The target, a CDC27 family protein from an unclassified Lebetimonas, or possibly one domain of it: MTLAKNYYKNGDYENALKWAKNANLQNKNKPESWIIVAKSLYKLNQKQKAIKILKIYYDYTKNKDILNIIERMKNGETF

The starting binder, a nanobody of 118 residues: QVQLVQSGGGLVQAGGSLRLSCAASVRNSDIDLFGWYRQAPGKQRELVADILFGVIIRYADSGKGRFTISRDNAKNTVYLQMNRLKPEDTAVYYCHAELFTGSPNEAWGQGTQVTVSS

The predicted pose of the binder on its target:
Amino acid sequence: MTLAKNYYKNGDYENALKWAKNANLQNKNKPESWIIVAKSLYKLNQKQKAIKILKIYYDYTKNKDILNIIERMKNGETF
Amino acid sequence: QVQLVQSGGGLVQAGGSLRLSCAASVRNSDIDLFGWYRQAPGKQRELVADILFGVIIRYADSGKGRFTISRDNAKNTVYLQMNRLKPEDTAVYYCHAELFTGSPNEAWGQGTQVTVSS
Repeated sequence: MTLAKNYYKNGDYENALKWAKNANLQNKNKPESWIIVAKSLYKLNQKQKAIKILKIYYDYTKNKDILNIIERMKNGETF
Repeated sequence: QVQLVQSGGGLVQAGGSLRLSCAASVRNSDIDLFGWYRQAPGKQRELVADILFGVIIRYADSGKGRFTISRDNAKNTVYLQMNRLKPEDTAVYYCHAELFTGSPNEAWGQGTQVTVSS
């Protein structure tokens, strides 16, 4: 997880995505890794896929913080 | 390019069972969203079941409790077990894979007809 955060901070969104996906395989209950997956896709011009993933995760967890991120992405906000 | 090869399907009596298989040309871990859709004549293609990142399973209401999605990562394969089939399950069933950063970023299987007679 820390590795994915560092890649994201440094603008390496493909590696951030790769390592955040790997963290999800180990613990699907950590929203941070799911958020990094979606933010990385958003930065890679895959906005609709980022929103799709967050909607699936919201339906699974009912984590209301995820709804906020979805709306911010729909509104074109910078991450 | 991801290729998806389906097997299974056919004609079955109502109440019967079928198992659909879909083998991918890449590892299951390389597929971000892997699952099954179906399309009946005159209807839009609809989700049946899928698996996101290998960890979150979704089922459409129409098959919930009767259909089970599973995978065999050693064979790069996803399965759909369909039990207690009804005539309304009659459709062409499609395997689907999404690779969120790949190009192309999705693939469809060739489709297989499932026909459930009363």

The site is mostly helical. On the target, the greasy side chains of Leu17, Trp34, Val37, Leu41, Ile53 and Ile56 lie among the positive charges of Lys21, Lys28, Lys49 and Lys52. The nanobody meets them with its three binding loops, CDR1, CDR2 and CDR3, and numbering runs sequentially along each chain. Every structure and binding outcome here is a computed prediction, with nothing measured. Each round alters the incumbent, the best design so far, and is judged against it.

Round 1 changes the binder's aspartate 32 to glutamine. This CDR1 aspartate forms a salt bridge with target Lys21. Carrying the substitution, the binder is predicted to attach less firmly. The neutral glutamine only grazes target Leu41, Lys49 and Ile53, and binder Phe100 loses its packing on those residues. New backbone hydrogen bonds elsewhere apparently cannot compensate.

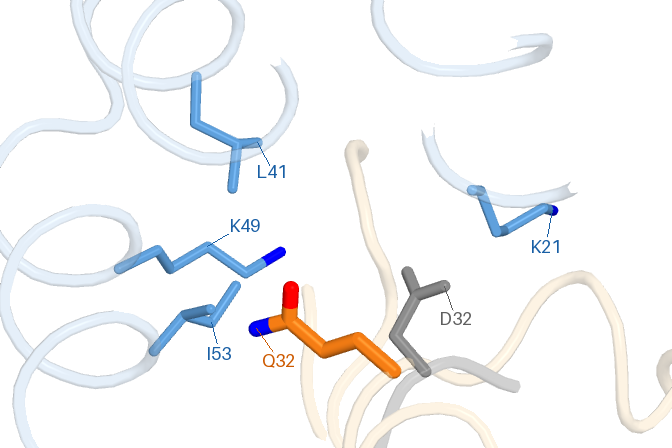
Aspartate 32 to glutamine, with the old side chain in gray, the new one in orange, and target Lys21, Leu41, Lys49 and Ile53 in blue. Throughout, dashed lines are the polar contacts of just the one model drawn; a bond that most other predictions lack is treated as absent in the text.

Round 2 takes asparagine 105 to lysine in CDR3, where the asparagine rests against target Lys49. This variant is expected to bind about as tightly as the incumbent, which stays. The new lysine only brushes Lys49, suggesting that the original contact matters little.

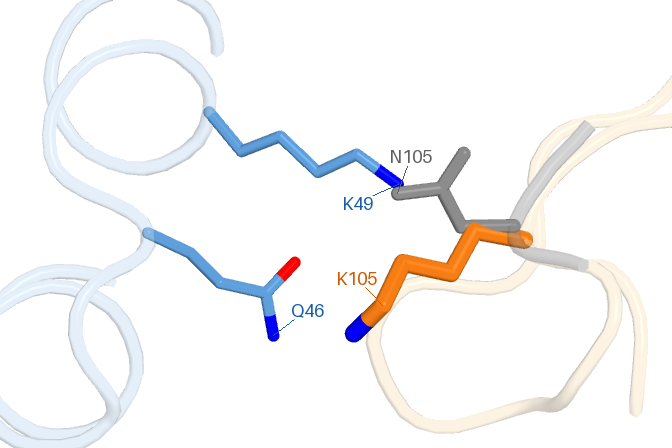
Asparagine 105 to lysine, with target Gln46 and Lys49.

Round 3 pairs phenylalanine 53 to threonine in CDR2 with glutamate 98 to tryptophan in CDR3. The phenylalanine packs on target Lys21, Trp34, Val37 and Ile53, while the glutamate forms salt bridges with Lys49 and Lys52. All told, the variant is predicted to bind more weakly. Threonine reaches only Trp34, and tryptophan lies against the lysines without balancing their charge. Either loss could be responsible.

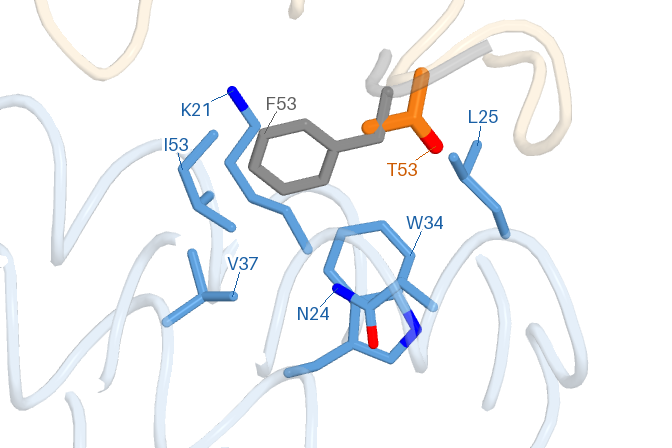
Phenylalanine 53 to threonine, with target Lys21, Trp34, Val37 and Ile53.

Round 4 changes valine 55 to isoleucine, at a CDR2 position touching target Leu25, Lys28 and Trp34. The prediction is that this benefits binding, and the variant becomes the incumbent. Isoleucine sits against target Asn24, Lys28 and Trp34, and binder Ile56 now meets the target's Ile56. The extra carbon probably fills the space better while keeping valine's branched, oily character.

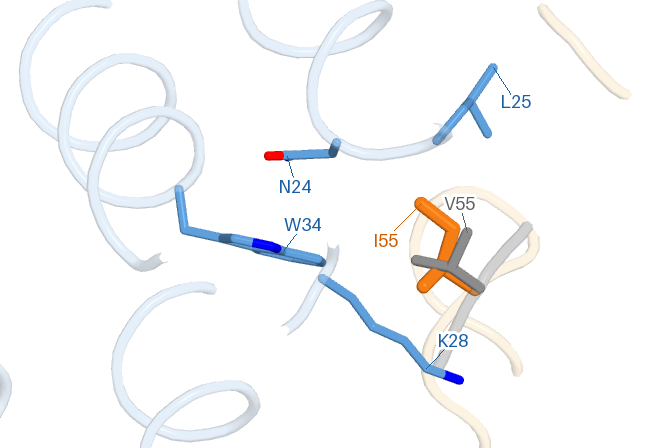
Valine 55 to isoleucine, with target Asn24, Leu25, Lys28 and Trp34.

Round 5 combines isoleucine 55 to arginine with glutamate 98 to serine. The isoleucine has the contacts just described, and the glutamate pairs with target Lys52. With these changes, the binder is expected to attach far less firmly. Arginine trades the packing for a hydrogen bond to the backbone of target Leu25, and serine forms no salt bridge. Binder Arg58 also sits close to target Lys52, so added positive charge and lost negative charge may both hurt.

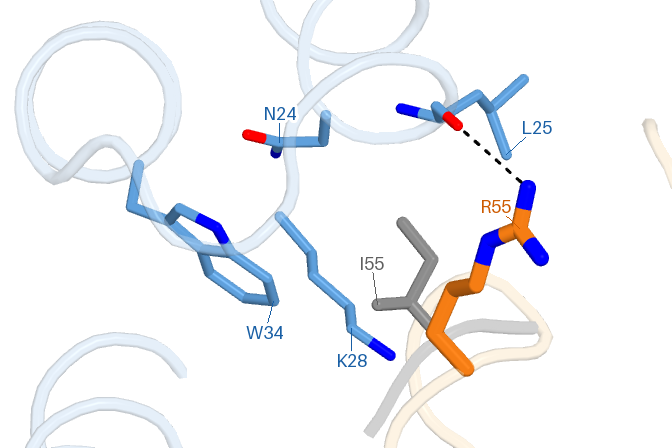
Isoleucine 55 to arginine, with target Asn24, Leu25, Lys28 and Trp34.

Round 6 takes serine 103 to glutamine, at a CDR3 position with no lasting target contact. The variant is predicted to bind more tightly and replaces the incumbent. Glutamine only skims target Gln46. Binder Asp32 gains packing on target Lys21, but binder Leu52 and Phe53 lose some of theirs, so the contacts do not readily explain the gain.

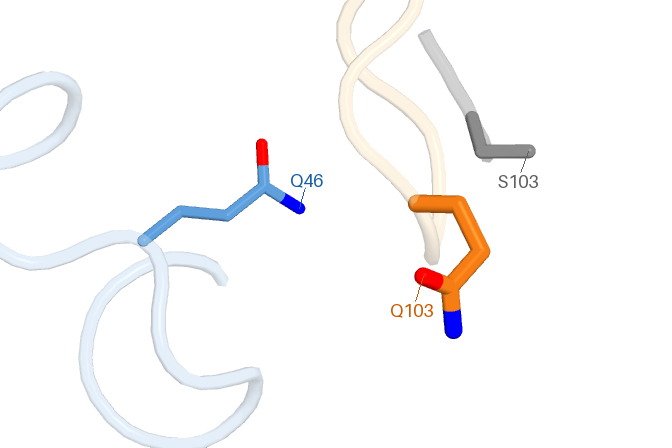
Serine 103 to glutamine, with target Gln46.

Round 7 joins leucine 52 to tyrosine with glutamate 98 to aspartate. The CDR2 leucine packs on target Trp34 and Ile56, and the glutamate bridges to Lys49 and Lys52. Altogether, computed binding is much weaker. Tyrosine loses Trp34, and the shorter aspartate pairs only with Lys49. Poor fit and insufficient reach are both plausible causes.

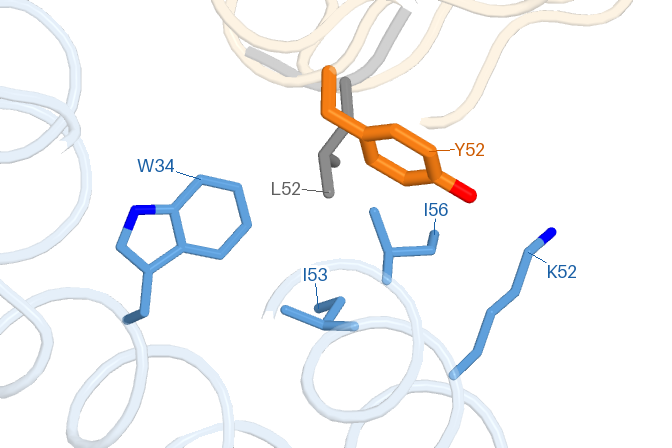
Leucine 52 to tyrosine, with target Trp34, Lys52, Ile53 and Ile56.

Round 8 changes asparagine 105 to tryptophan. In this incumbent, the asparagine makes only glancing contact with target Lys49. The substitution is predicted to be very detrimental. Tryptophan finds no stable partner, and binder Phe100 and Thr101 lose backbone hydrogen bonds to target Lys21 and Gln46, respectively. Since flexible lysine was tolerated here, the bulky rings may be disturbing the shape of CDR3.

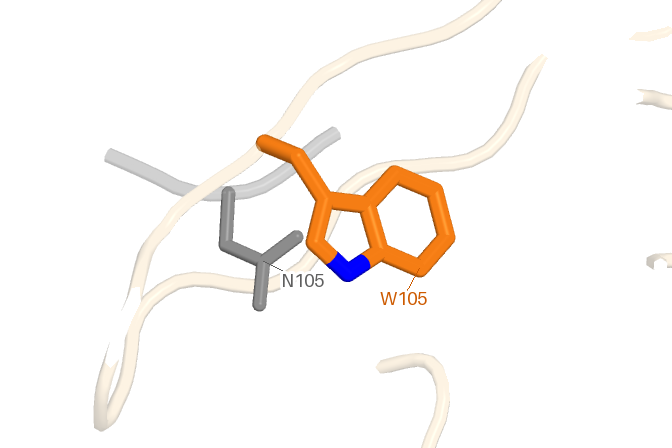
Asparagine 105 to tryptophan, with no target residue near enough to draw.

Round 9 makes two CDR2 substitutions, phenylalanine 53 to glutamine and arginine 58 to tyrosine. The phenylalanine currently leans on target Lys21 and Trp34, and the arginine on target Ile56. Carrying both, the binder is expected to attach more firmly, and this becomes the incumbent. Glutamine keeps that packing and adds hydrogen bonds to target Asn24 and the backbone of Lys21, while tyrosine settles against target Asp59.

Target Lys52 also gains a salt bridge from binder Asp50 and a hydrogen bond from framework Tyr37. Removing the nearby arginine's charge may encourage this, though the round cannot divide credit between the substitutions.

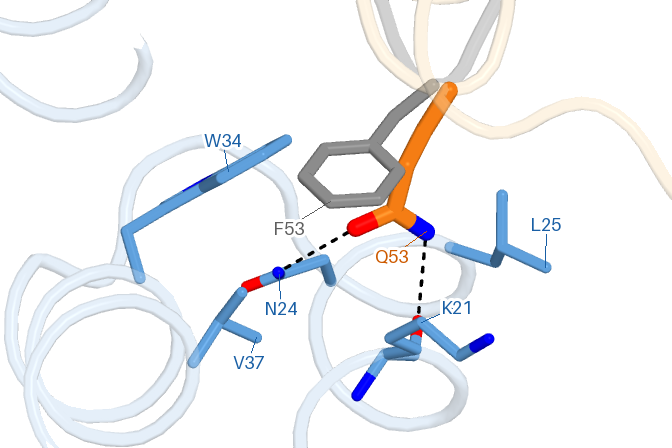
Phenylalanine 53 to glutamine, with target Lys21, Asn24, Leu25, Trp34 and Val37.

Round 10 takes leucine 52 to threonine. The leucine now spans target Trp34, Ile53 and Ile56. This variant is predicted to bind far less tightly than the incumbent. Threonine retains only Trp34, and binder Gln53 loses its hydrogen bonds to the target. A small, polar side chain seems unable to cover this greasy patch or hold its neighbor in place.

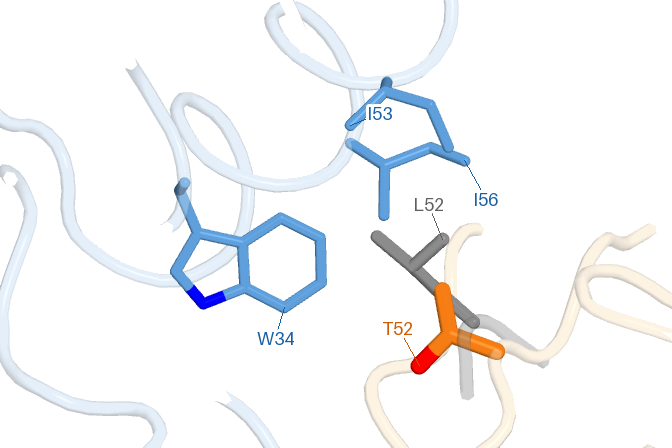
Leucine 52 to threonine, with target Trp34, Ile53 and Ile56.

Round 11 changes isoleucine 55 to phenylalanine. The isoleucine packs on target Leu25, Lys28 and Trp34, and its backbone hydrogen-bonds to Lys28. Overall, modelled binding is much weaker. The ring still touches Lys28 and Trp34, but Leu25 and the hydrogen bond are lost. Being hydrophobic is apparently not enough if the shape does not fit.

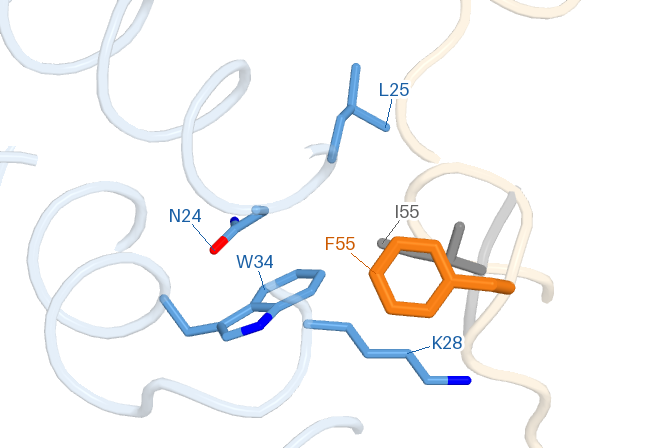
Isoleucine 55 to phenylalanine, with target Asn24, Leu25, Lys28 and Trp34.

Round 12 returns glutamine 53 to phenylalanine, leaving binder Tyr58 in place. The glutamine packs on target Lys21 and Trp34 and hydrogen-bonds to Asn24 and the Lys21 backbone. The reversal is expected to harm binding greatly. Phenylalanine touches all of these and target Val37, but cannot make those hydrogen bonds, and binder Ile55 loses its own to target Lys28. This isolates the glutamine's value in the incumbent, where its polar tip appears to be worth more than broader packing.

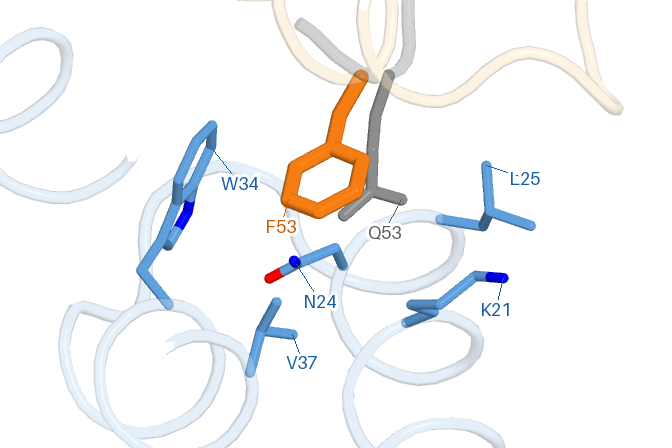
Glutamine 53 to phenylalanine, with target Lys21, Asn24, Trp34 and Val37.

Round 13 couples leucine 33 to isoleucine with phenylalanine 100 to proline. The CDR1 leucine touches target Lys52 and Ile56. The CDR3 phenylalanine nestles among target Leu17, Lys21, Val37, Leu41, Lys49 and Ile53, with a backbone hydrogen bond to Lys21. So altered, the binder is predicted to attach less firmly. Isoleucine keeps leucine's contacts and adds target Ile53, whereas proline merely grazes Lys21 and Lys49. The vacated pocket is the likelier cause, although neither change is tried alone.

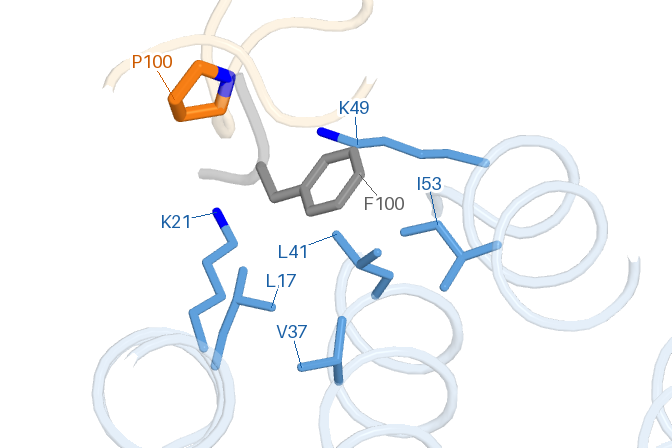
Phenylalanine 100 to proline, with target Leu17, Lys21, Val37, Leu41, Lys49 and Ile53.

Round 14 combines aspartate 50 to lysine with proline 104 to arginine. The CDR2 aspartate pairs with target Lys52 and touches Ile56, while the CDR3 proline rests on target Gln46. The variant is expected to bind less tightly than the incumbent. Lysine keeps only the Ile56 contact, arginine finds no steady partner, and binder Tyr37 loses its bond to target Lys52. Extra positive charge probably suits this lysine-rich surface poorly, and losing proline may also loosen the loop.

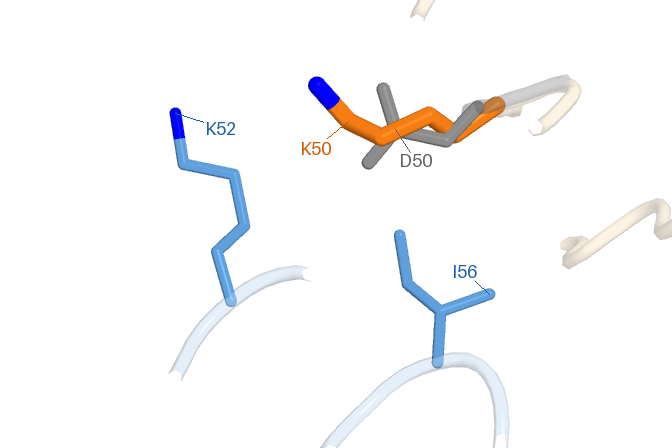
Aspartate 50 to lysine, with target Lys52 and Ile56.

Round 15 changes leucine 52 to isoleucine, at the position covering target Trp34, Ile53 and Ile56. All told, predicted binding is weaker. The new side chain misses target Ile56, and binder Gln53 slips off Trp34. The two side chains are the same size, so the position of the branch seems to matter.

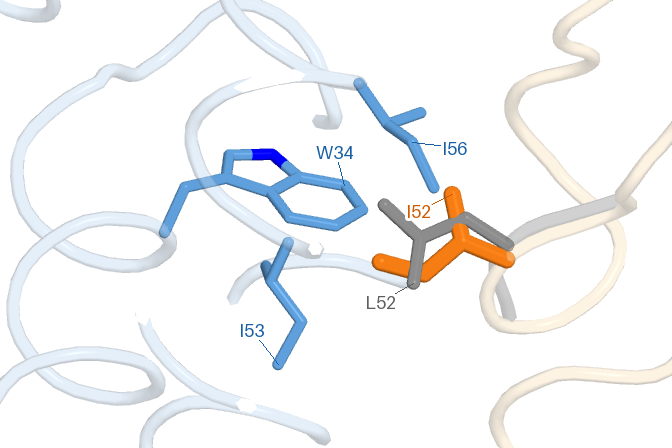
Leucine 52 to isoleucine, with target Trp34, Ile53 and Ile56.

Round 16 takes aspartate 32 to tyrosine. The aspartate lies against target Lys21 and forms a salt bridge with it. This substitution is predicted to be highly detrimental. Tyrosine packs on target Lys21 and Ile53 without pairing charges, and binder Phe100 loses target Val37 and Leu41. As with glutamine earlier, a larger neutral residue appears both to forfeit the bridge and to unsettle Phe100.

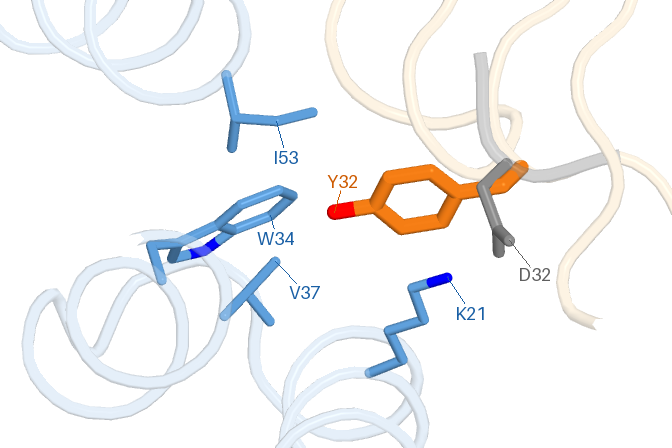
Aspartate 32 to tyrosine, with target Lys21, Trp34, Val37 and Ile53.

Round 17 changes isoleucine 55 to aspartate, at the position tucked against target Leu25, Lys28 and Trp34. Carrying it, the binder is expected to attach much less firmly. Aspartate makes no lasting contact despite the nearby Lys28, and binder Gln53 lets go of target Lys21. The spot probably needs nonpolar packing more than an opposite charge.

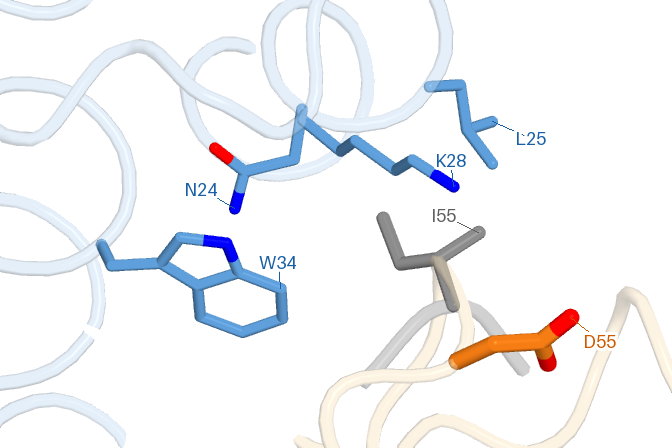
Isoleucine 55 to aspartate, with target Asn24, Leu25, Lys28 and Trp34.

Round 18 pairs leucine 52 to valine with isoleucine 55 to leucine. Both original residues touch target Trp34, the first also reaching Ile53 and Ile56, the second Leu25 and Lys28. This variant is predicted to bind less tightly than the incumbent. The replacements keep all those contacts, and the new leucine adds target Asn24, though binder Gln53 loses Trp34. The contacts explain little here, and subtler differences in fit may be responsible.

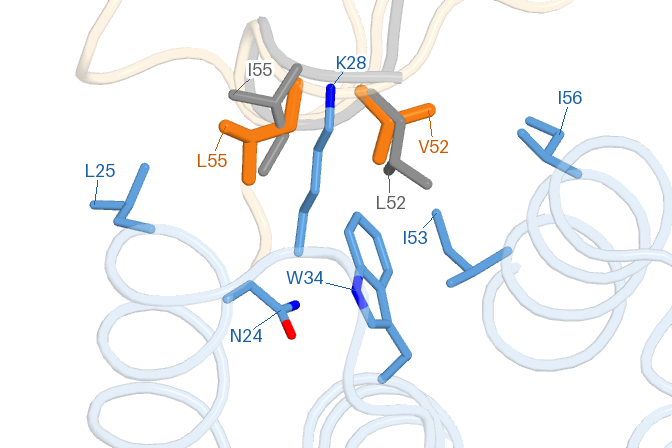
Leucine 52 to valine and isoleucine 55 to leucine, with target Asn24, Leu25, Lys28, Trp34, Ile53 and Ile56.

Round 19 takes isoleucine 55 to glutamate, again where the binder meets target Leu25, Lys28 and Trp34. In sum, computed binding is far weaker. Like aspartate, glutamate finds no stable contact, and binder Gln53 again loses target Lys21. The longer reach does not help, which suggests that the charge itself is unwelcome.

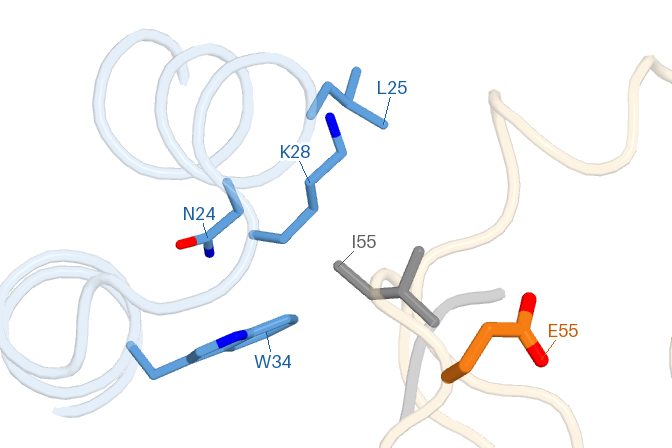
Isoleucine 55 to glutamate, with target Asn24, Leu25, Lys28 and Trp34.

The best design is the incumbent from round 9, carrying valine 55 to isoleucine, serine 103 to glutamine, phenylalanine 53 to glutamine and arginine 58 to tyrosine. It is predicted to bind far better than the starting nanobody, and its interface is modelled with confidence.

Its sequence: QVQLVQSGGGLVQAGGSLRLSCAASVRNSDIDLFGWYRQAPGKQRELVADILQGIIIYYADSGKGRFTISRDNAKNTVYLQMNRLKPEDTAVYYCHAELFTGQPNEAWGQGTQVTVSS

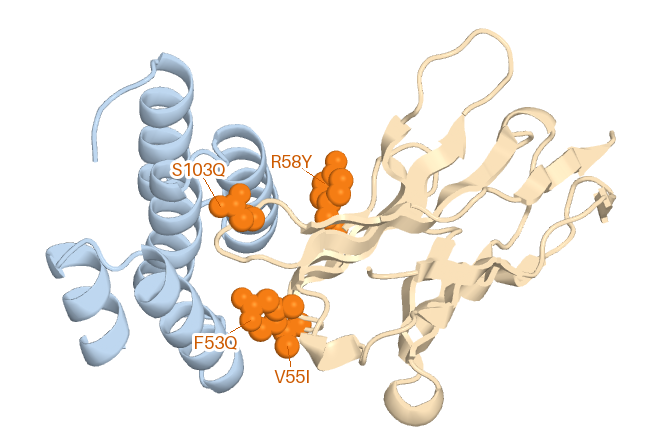
The final complex, with the target in pale blue, the binder in pale orange, and side chains that differ from the start as orange spheres.

For this target, the predictions favor closely fitted hydrophobic side chains with polar partners around them. In CDR2, that means leucine at 52 across target Trp34, Ile53 and Ile56, isoleucine at 55 against target Leu25, Lys28 and Trp34, and glutamine at 53 to hydrogen-bond with target Asn24 and the Lys21 backbone. Binder Asp32 supplies the favored negative charge opposite target Lys21.

On less direct evidence, from paired substitutions, the predictions also support binder Phe100 in the pocket around target Leu17, Val37 and Leu41, binder Asp50 and Glu98 facing target Lys52 and Lys49, and tyrosine at binder position 58. Glutamine is preferred to serine at 103, for unclear reasons.

The changes to avoid in the binder, by these predictions, are an acidic or aromatic residue at 55, a polar or differently branched one at 52, a larger neutral one at 32, and tryptophan at 105. Added positive charge never improves predicted binding here, and negative charge appears useful only where it can pair with a target lysine without giving up hydrophobic packing.